User: The target is the DUF1844 domain-containing protein from an Acidobacteriota bacterium. Here, structures and binding verdicts alike are computed, the verdicts from how well each modelled interface scores, and none of it is measured.
Target sequence: MADQPQITFTLFVLSLAASAEIHLGSLPPPGSDKPQPPNLKAASHLIEVLAMLKDKTSGNLDEDEERRVDSVLYDLRLRFVEASGGEKRVVEP
Starting antibody, heavy and light variable domains: VH: EVQLVESGGGLVKPGGSLKLSCAASGFILRSYWMSWVRQTPEKRLEWVATISSNSDKIYYPDSVKGRFTISRDNAKNSLYLQMSSLRSEDTAMYYCARPAGSASPLGFLGYWGQGTSVTVSS VL: EIVLTQSPALMAASPGEKVTITCSVSLSSSDNILFWYQQKSETSPKPWIYGIPNPVSGVPVRFSGSGSGTSYSLTISSMEAEDAATYYCQQERFDSLTFGGGTKLEIK

Modelled complex:
Amino acid sequence: MADQPQITFTLFVLSLAASAEIHLGSLPPPGSDKPQPPNLKAASHLIEVLAMLKDKTSGNLDEDEERRVDSVLYDLRLRFVEASGGEKRVVEP
Amino acid sequence: EVQLVESGGGLVKPGGSLKLSCAASGFILRSYWMSWVRQTPEKRLEWVATISSNSDKIYYPDSVKGRFTISRDNAKNSLYLQMSSLRSEDTAMYYCARPAGSASPLGFLGYWGQGTSVTVSS
Amino acid sequence: EIVLTQSPALMAASPGEKVTITCSVSLSSSDNILFWYQQKSETSPKPWIYGIPNPVSGVPVRFSGSGSGTSYSLTISSMEAEDAATYYCQQERFDSLTFGGGTKLEIK
């Protein structure tokens, strides 16, 4: 139909981020109400894809797009560290 | 099961203060940005505040900036909204909300509590 | 700064009718993402329609979202009594959320 939305950089970034979150076990896959066990290798790969996209688009993003991809990468990296079982350690800051 | 339970609402006079709390369970609060959204008696939805996972980014609309403070205690799985200099237009049901996924921190609010009522009246 | 204008504010539809609710965004941005919520009486809003490609689990297939730029729509292909509710659009930007004023949809 002629009124289908066009893909945008932001929509593509969010689509990849959602896939990464599914592999991190924090977001249920489509058609399910339950998260899957983490697949850290797949999650790490998608985070690397997003980082590569940010690098390859350097100088071509508007301010809103750049803020979006930076926020997404920051949060996915933080989530990845926690899913790795790493740093539950900080008992107190 | 994701649950969000708000508390601390009540009746307060203009110029007064209240602190709202939101108890989270069924997920790791530290992994998510969190938001407060209010619904006025006219049924309008108004975003109130958002706080990042580790509290290093905090956003407010101009209507509450300087009067409201969002905070979180990740160890207690709790979110807070300190409200001061309250006005009649702050009368609303206040909801605590979690995004559907961590990669869309301000975005689609997938989980909402039942709300706590705040009435600001002389 | 960003205003979402929903139209109409109130409407009614008979069972089987096609329903279209619109949401206009005051400021165009490449970061425009529009979401829809359904709220029934005495309950909190429920996530209903989000961008692409991920449907919200449990939302009937008769619901769809469309639009781009500054003009967006939620469509119900064939109204059912259970669809009577208030629908809100919401725009998310990197640093803010904005809701539309709501459209109350009633069954005739």
Residues are numbered sequentially along each chain. What does light R93E do, in CDR-L3?

Advisor: Predicted affinity is lower, so the starting antibody stays the running best. The substitution swaps a positive side chain for a negative one. The model places neither version reliably on the target, so there are no trustworthy contacts to explain the drop.

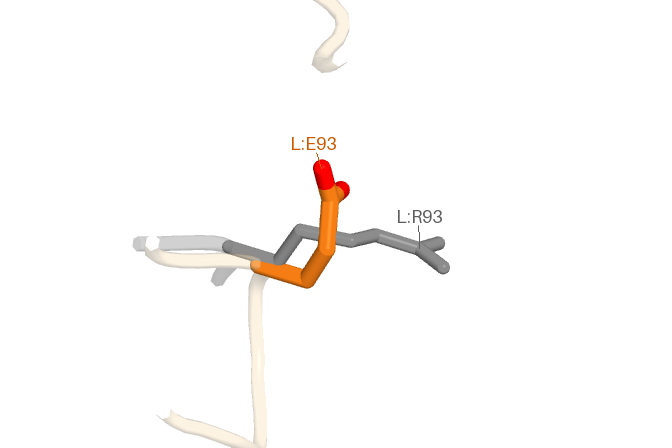
Light R93E, with the old side chain gray and the new one orange, the old binder being laid onto the new pose; no target residue (blue) is close enough to be drawn. These views use one predicted model apiece and draw its polar contacts as dashes; the description keeps to bonds found in a majority of the models.

User: Next door in CDR-L3, what about light E92D together with light F94G?

Advisor: Predicted binding is reduced, and neither substitution is kept. E92D keeps the negative charge on a shorter side chain, while F94G removes an aromatic ring altogether. Losing the ring is the more drastic chemical change, but the two were made together and the placement is still unreliable, so the drop can't be assigned to either.

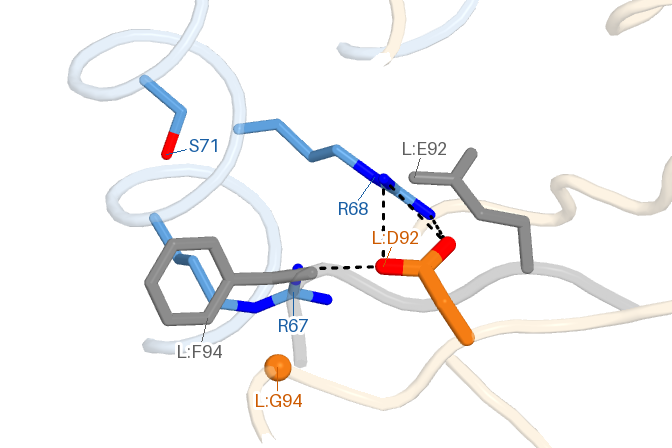
Light E92D and F94G, drawn with target R67, R68 and S71.

User: And light I52M, in CDR-L2?

Advisor: Predicted affinity is essentially unchanged, and I52 stays. One greasy side chain replaces another, so the chemical character at this position hardly moves. Without a dependable placement, the model can't say whether either residue meets the target.

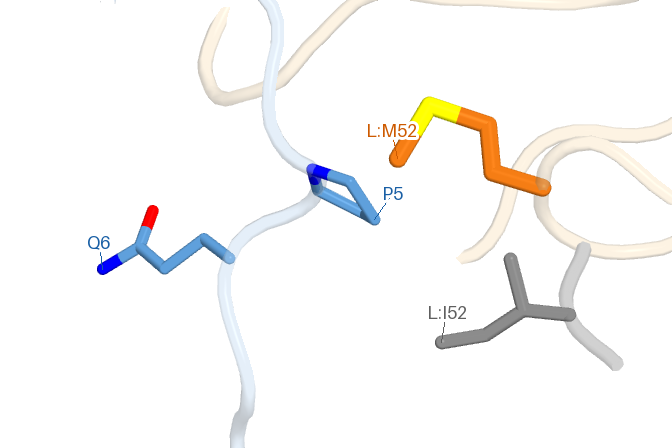
Light I52M, with the old binder laid onto the new pose, near target P5 and Q6.

User: Now the heavy chain. What happens with N54V, in CDR-H2?

Advisor: Predicted binding stays level, so the running best keeps N54. Valine gives up asparagine's ability to hydrogen-bond in exchange for a greasy surface. That could matter in a well-defined interface, but here no contact is predicted with confidence before or after, so the result says little about what this position needs.

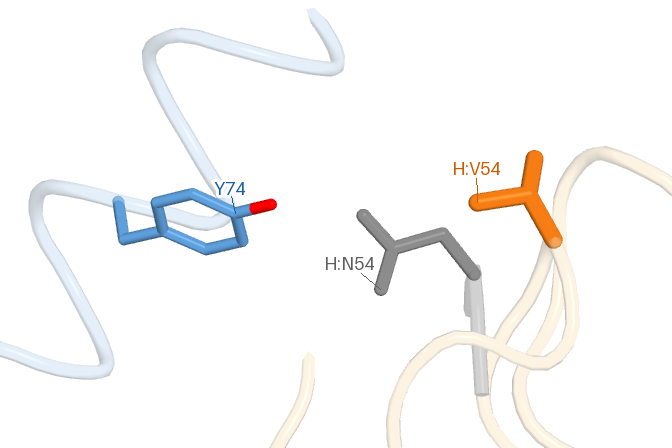
Heavy N54V, drawn with target Y74.

User: What about heavy Y32L, in CDR-H1?

Advisor: This one makes no real difference to predicted affinity either, and Y32 remains. Leucine is still hydrophobic but lacks tyrosine's ring and hydroxyl. The binder's position on the target remains unsettled, so the contacts offer no explanation.

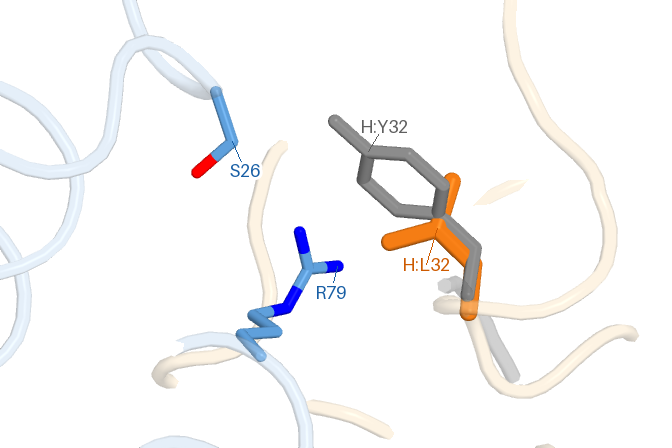
Heavy Y32L, drawn with target S26 and R79.

User: Try heavy A100Y, in CDR-H3.

Advisor: Predicted binding is much stronger, and this design becomes the running best, so Y100 is carried forward. It is also the first with a confidently modelled interface. A100 had no reliable contact; Y100 lies against target L27. A likely reason is that the large aromatic side chain offers a hydrophobic surface that alanine's single methyl can't.

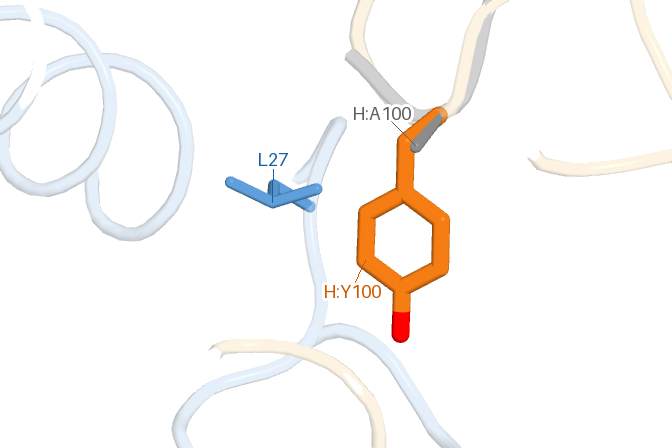
Heavy A100Y, drawn with target L27.

User: With Y100 in place, what does heavy S31G do in CDR-H1?

Advisor: It is computed to be unfavorable, so S31 stays. In the running best, S31 hydrogen-bonds to target R79 through its backbone and also to target E82. G31 keeps the R79 bond but loses the one to E82, probably because glycine has no side chain to offer. Heavy W33 and N54 gain hydrogen bonds to target D75 and Y74, while light D31 and I52 lose their contacts with R68 and P5. On balance, the prediction is worse.

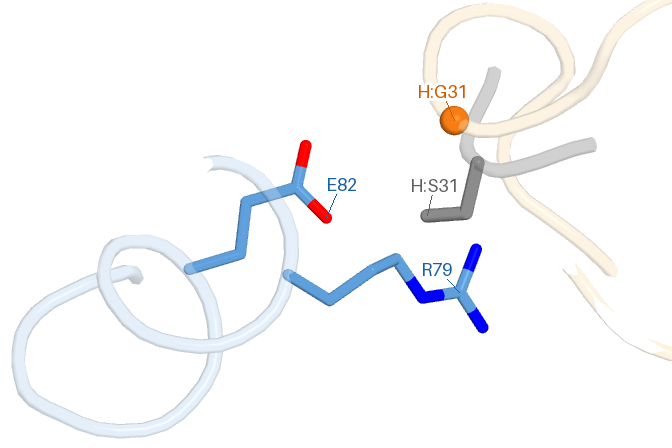
Heavy S31G, drawn with target R79 and E82.

User: How does a pair spanning both chains fare: heavy A103N in CDR-H3 with light S30Y in CDR-L1?

Advisor: Predicted affinity is far lower, and both substitutions are dropped. In the running best, A103 nestles against target E21, D75 and L76 and makes a backbone hydrogen bond to E21. S30 hydrogen-bonds to target D62 and touches E65. With N103 and Y30 the confident interface disappears. Both new side chains are bulkier, which may be hard to accommodate at such close contacts, but this design can't show which one does the damage.

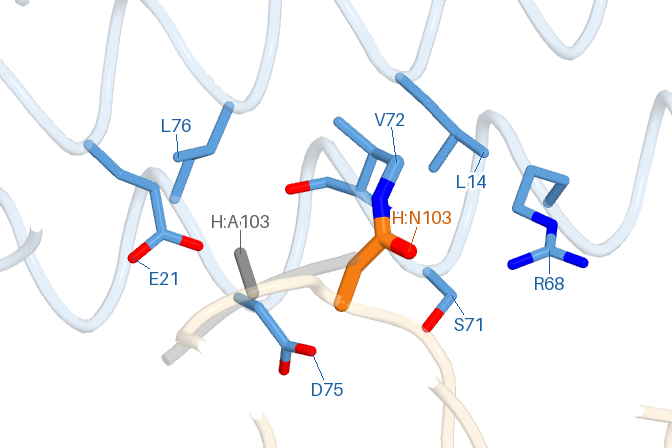
Heavy A103N, drawn with target L14, E21, R68, S71, V72, D75 and L76.

User: What if light E92, in CDR-L3, becomes tryptophan, E92W?

Advisor: Predicted binding is weaker, so E92 is retained. E92 forms a salt bridge with target R68. W92 instead rests against R68 and target L14, gaining hydrophobic contact but giving up the charge pairing, which plausibly costs more than it gains. Contacts made by heavy S31 with E82, light I52 with P5 and light S66 with D3 are lost as well.

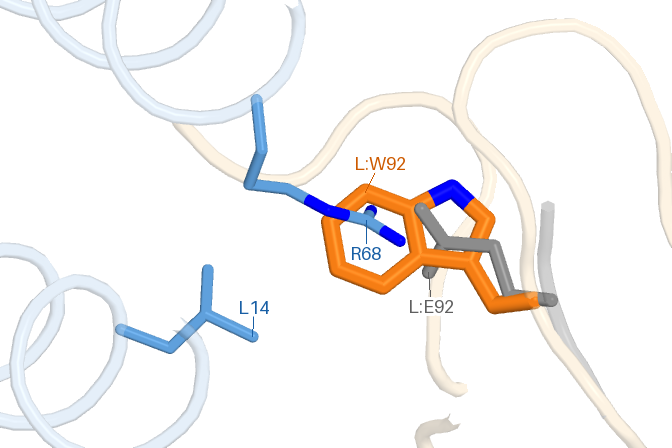
Light E92W, drawn with target L14 and R68.

User: Consider heavy S53W in CDR-H2 combined with light S30D in CDR-L1.

Advisor: The combination is computed to be unfavorable, and the running best stands. S53 makes only slight contact with target R79, whereas W53 covers target L78. D30 loses serine's contacts with D62 and E65 and merely grazes target T8. An acid facing those two acidic residues would be repelled, a plausible reason for the loss at D30. The whole binder also shifts, though, and the two substitutions aren't separated.

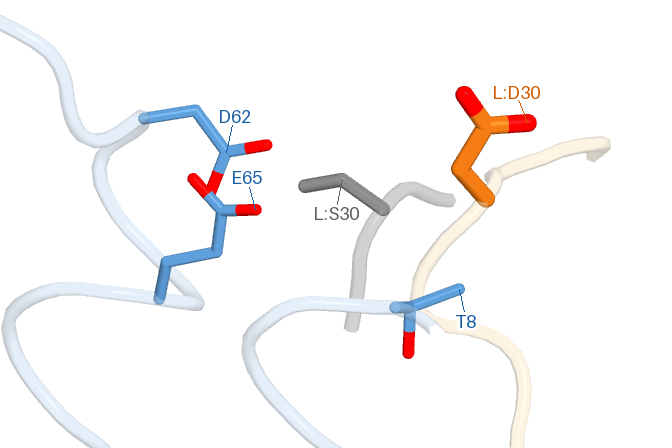
Light S30D, drawn with target T8, D62 and E65.

User: Back in CDR-L3, what do light R93K and light F94W do as a pair?

Advisor: Predicted affinity is lower, and R93 and F94 both stay. Oddly, the listed contacts survive: K93 keeps the salt bridge with target D64, and W94 still lies against target R67, as F94 did. Charge and aromaticity are both preserved, so the contacts don't explain the drop.

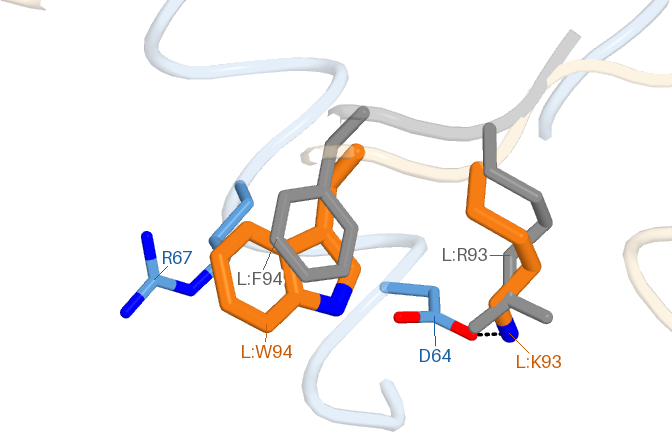
Light R93K and F94W, drawn with target D64 and R67.

User: And heavy S31Y in CDR-H1 with heavy S102N in CDR-H3?

Advisor: Predicted binding is reduced, and neither is adopted. Y31 keeps the backbone hydrogen bond to target R79 but replaces the hydrogen bond to E82 with looser packing. S102 bonds to target E21 through both backbone and side chain, and also engages R79; N102 keeps only the backbone bond to E21. Neighboring A103 loses its packing on E21 and L76. The bigger side chains may disturb a close fit, though the share owed to each is unknown.

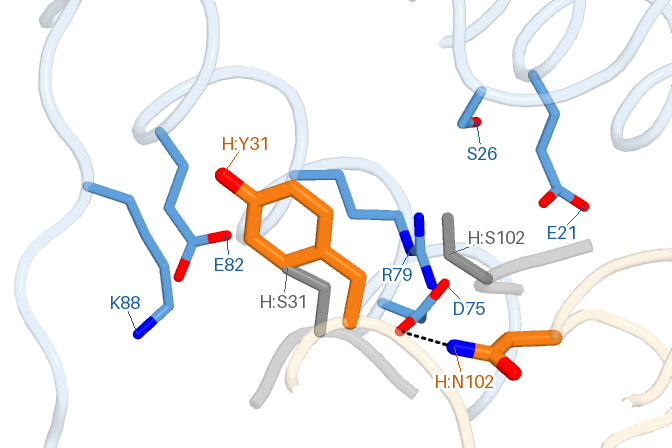
Heavy S31Y and S102N, drawn with target E21, S26, D75, R79, E82 and K88.

User: What about heavy S102T, this time with heavy G26S in CDR-H1?

Advisor: Predicted affinity is again lower, so the running best keeps S102 and G26. Position 26 has no steady target contact with either residue. T102 retains a side-chain hydrogen bond to target E21 and packs against it, but the backbone bonds to E21 and R79 are gone, as is A103's packing on E21 and L76. Threonine's extra methyl may crowd this spot, though the binder shifts overall and G26S can't be ruled out as a contributor.

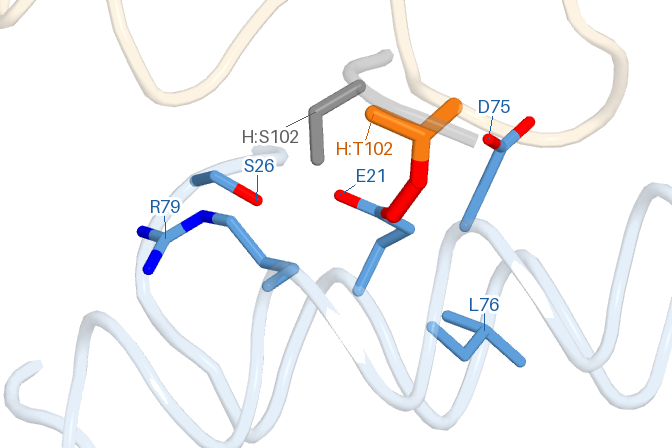
Heavy S102T, drawn with target E21, S26, D75, L76 and R79.

User: How does heavy K57R, in CDR-H2, turn out?

Advisor: It is computed to be favorable, and this design is the new running best, with R57 joining Y100. K57 had no steady contact with the target. R57 forms a salt bridge with target D75 and lies along Y74. Both residues are positively charged, so charge alone isn't the difference; arginine's larger, flatter end group probably suits an acid beside an aromatic ring better. Heavy D56 also gains a hydrogen bond to Y74, and heavy S104 a backbone one to E21.

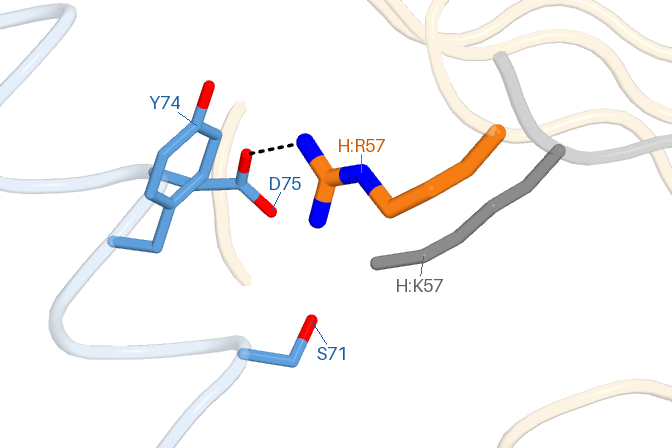
Heavy K57R, drawn with target S71, Y74 and D75.

User: With R57 and Y100 both present, what does light S30M do in CDR-L1?

Advisor: Predicted binding is much weaker, and S30 stays. This substitution is made alone, so the large loss belongs to it. S30's hydrogen bond to target D62 and its contact with E65 vanish, and M30 only brushes target T8. Methionine's greasy side chain can't replace a hydrogen bond to an acid, which likely contributes. Nearby, light S29 loses its bond to D64 and light D31 its contact with R68.

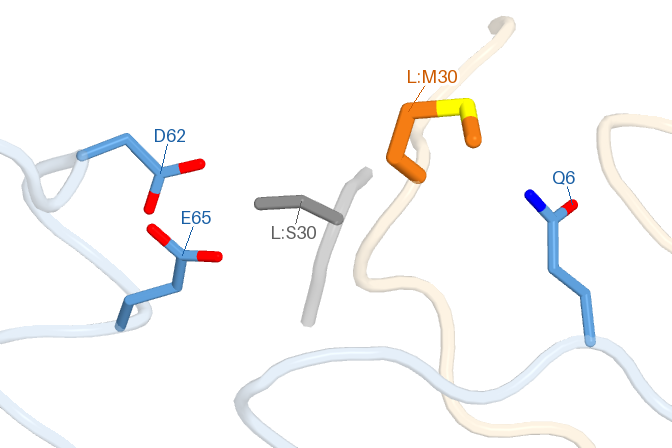
Light S30M, drawn with target Q6, D62 and E65.

User: And heavy P105F in CDR-H3 paired with light P53S in CDR-L2?

Advisor: Predicted affinity is higher, and both substitutions are carried forward in a new running best. P105 had no steady target contact; F105 settles on target L11 and L14, a natural match of aromatic and greasy surfaces. P53 made slight contact with target P30, while S53 sits against target P5. Heavy S104 also gains contact with A17 and A18, and R57 a hydrogen bond to S71. F105 has the more obvious new hydrophobic contact, but the pair was never split, so the credit is shared.

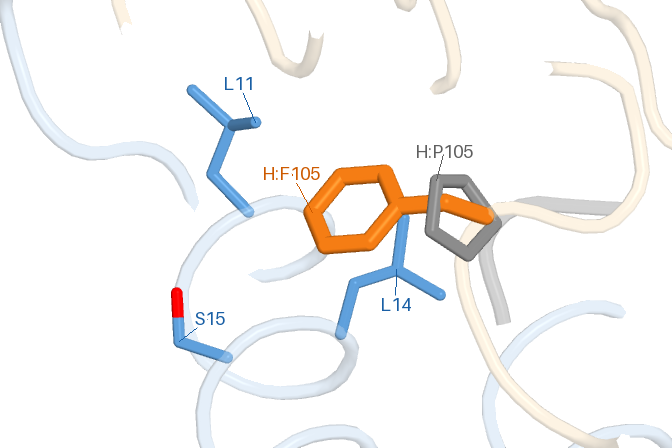
Heavy P105F, drawn with target L11, L14 and S15.

User: On that background, what does heavy S31Y do when joined by light I52T in CDR-L2?

Advisor: Predicted binding is weaker, so S31 and I52 both stay. As before, Y31 keeps the backbone bond to target R79 but trades the hydrogen bond to E82 for packing. I52 only skims target P5 and L11, while T52 makes firmer contact with P5. That extra contact doesn't rescue the design. Losing the polar link to E82 is a plausible cause, but the pairing leaves it unproven.

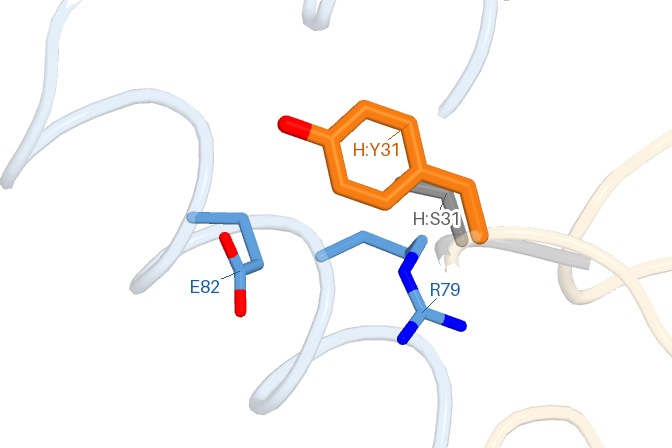
Heavy S31Y, drawn with target R79 and E82.

User: Which design is best overall, and what does it contain?

Advisor: The best is the one carrying heavy K57R, A100Y and P105F with light P53S. Its predicted affinity is far higher than the starting antibody's, and its interface is modelled with confidence.
Final sequences, heavy and light: VH: EVQLVESGGGLVKPGGSLKLSCAASGFILRSYWMSWVRQTPEKRLEWVATISSNSDRIYYPDSVKGRFTISRDNAKNSLYLQMSSLRSEDTAMYYCARPYGSASFLGFLGYWGQGTSVTVSS VL: EIVLTQSPALMAASPGEKVTITCSVSLSSSDNILFWYQQKSETSPKPWIYGISNPVSGVPVRFSGSGSGTSYSLTISSMEAEDAATYYCQQERFDSLTFGGGTKLEIK

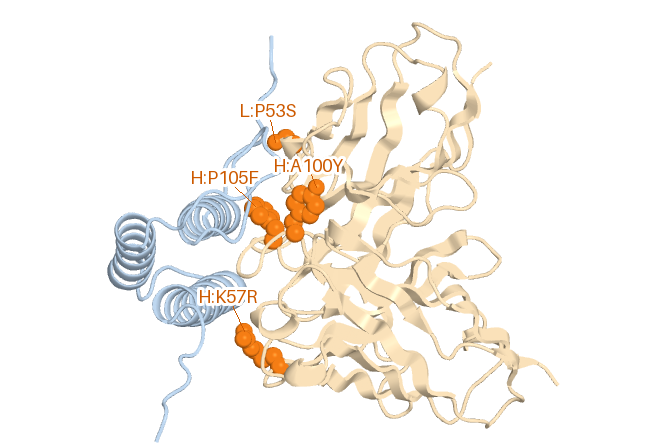
The whole final complex, with the target pale blue, the binder pale orange and the side chains that differ from the start shown as orange spheres.

User: So what does this target want from a binder?

Advisor: The predictions favor a binder that matches charges along the target's helices and places greasy side chains on its hydrophobic patch.

On the heavy chain, position 57 favors arginine, which reaches D75, Y74 and S71. Position 31 favors a small polar serine that can bond to E82: glycine fares worse alone, and tyrosine fares worse in two pairings. Positions 102 to 104 run close to E21, and small residues seem to suit them, though the larger ones at 102 and 103 were only tried in pairs. Phenylalanine at 105 covers L11 and L14, with its benefit shared with light P53S. Tyrosine at 100 brings the largest gain, yet it has no steady contact listed in the final model, so its lasting role is unclear.

On the light chain, S30 is the most sensitive position. It bonds to D62, and methionine there is costly on its own; tyrosine and aspartate also appear in losing pairs. E92 favors an acid to pair with R68. R93 pairs with D64, and reversing its charge lowers predicted affinity, although that design had no reliable placement. F94 rests on R67, but its replacements were never tested alone.

What the predictions advise against is trading a polar or charged partner for sheer bulk, as E92W does, or crowding the close contacts around E21 and D62. Added hydrophobic surface looks useful where it meets the target's own greasy residues, but W92 touches L14 and still loses, so contact alone is no guarantee.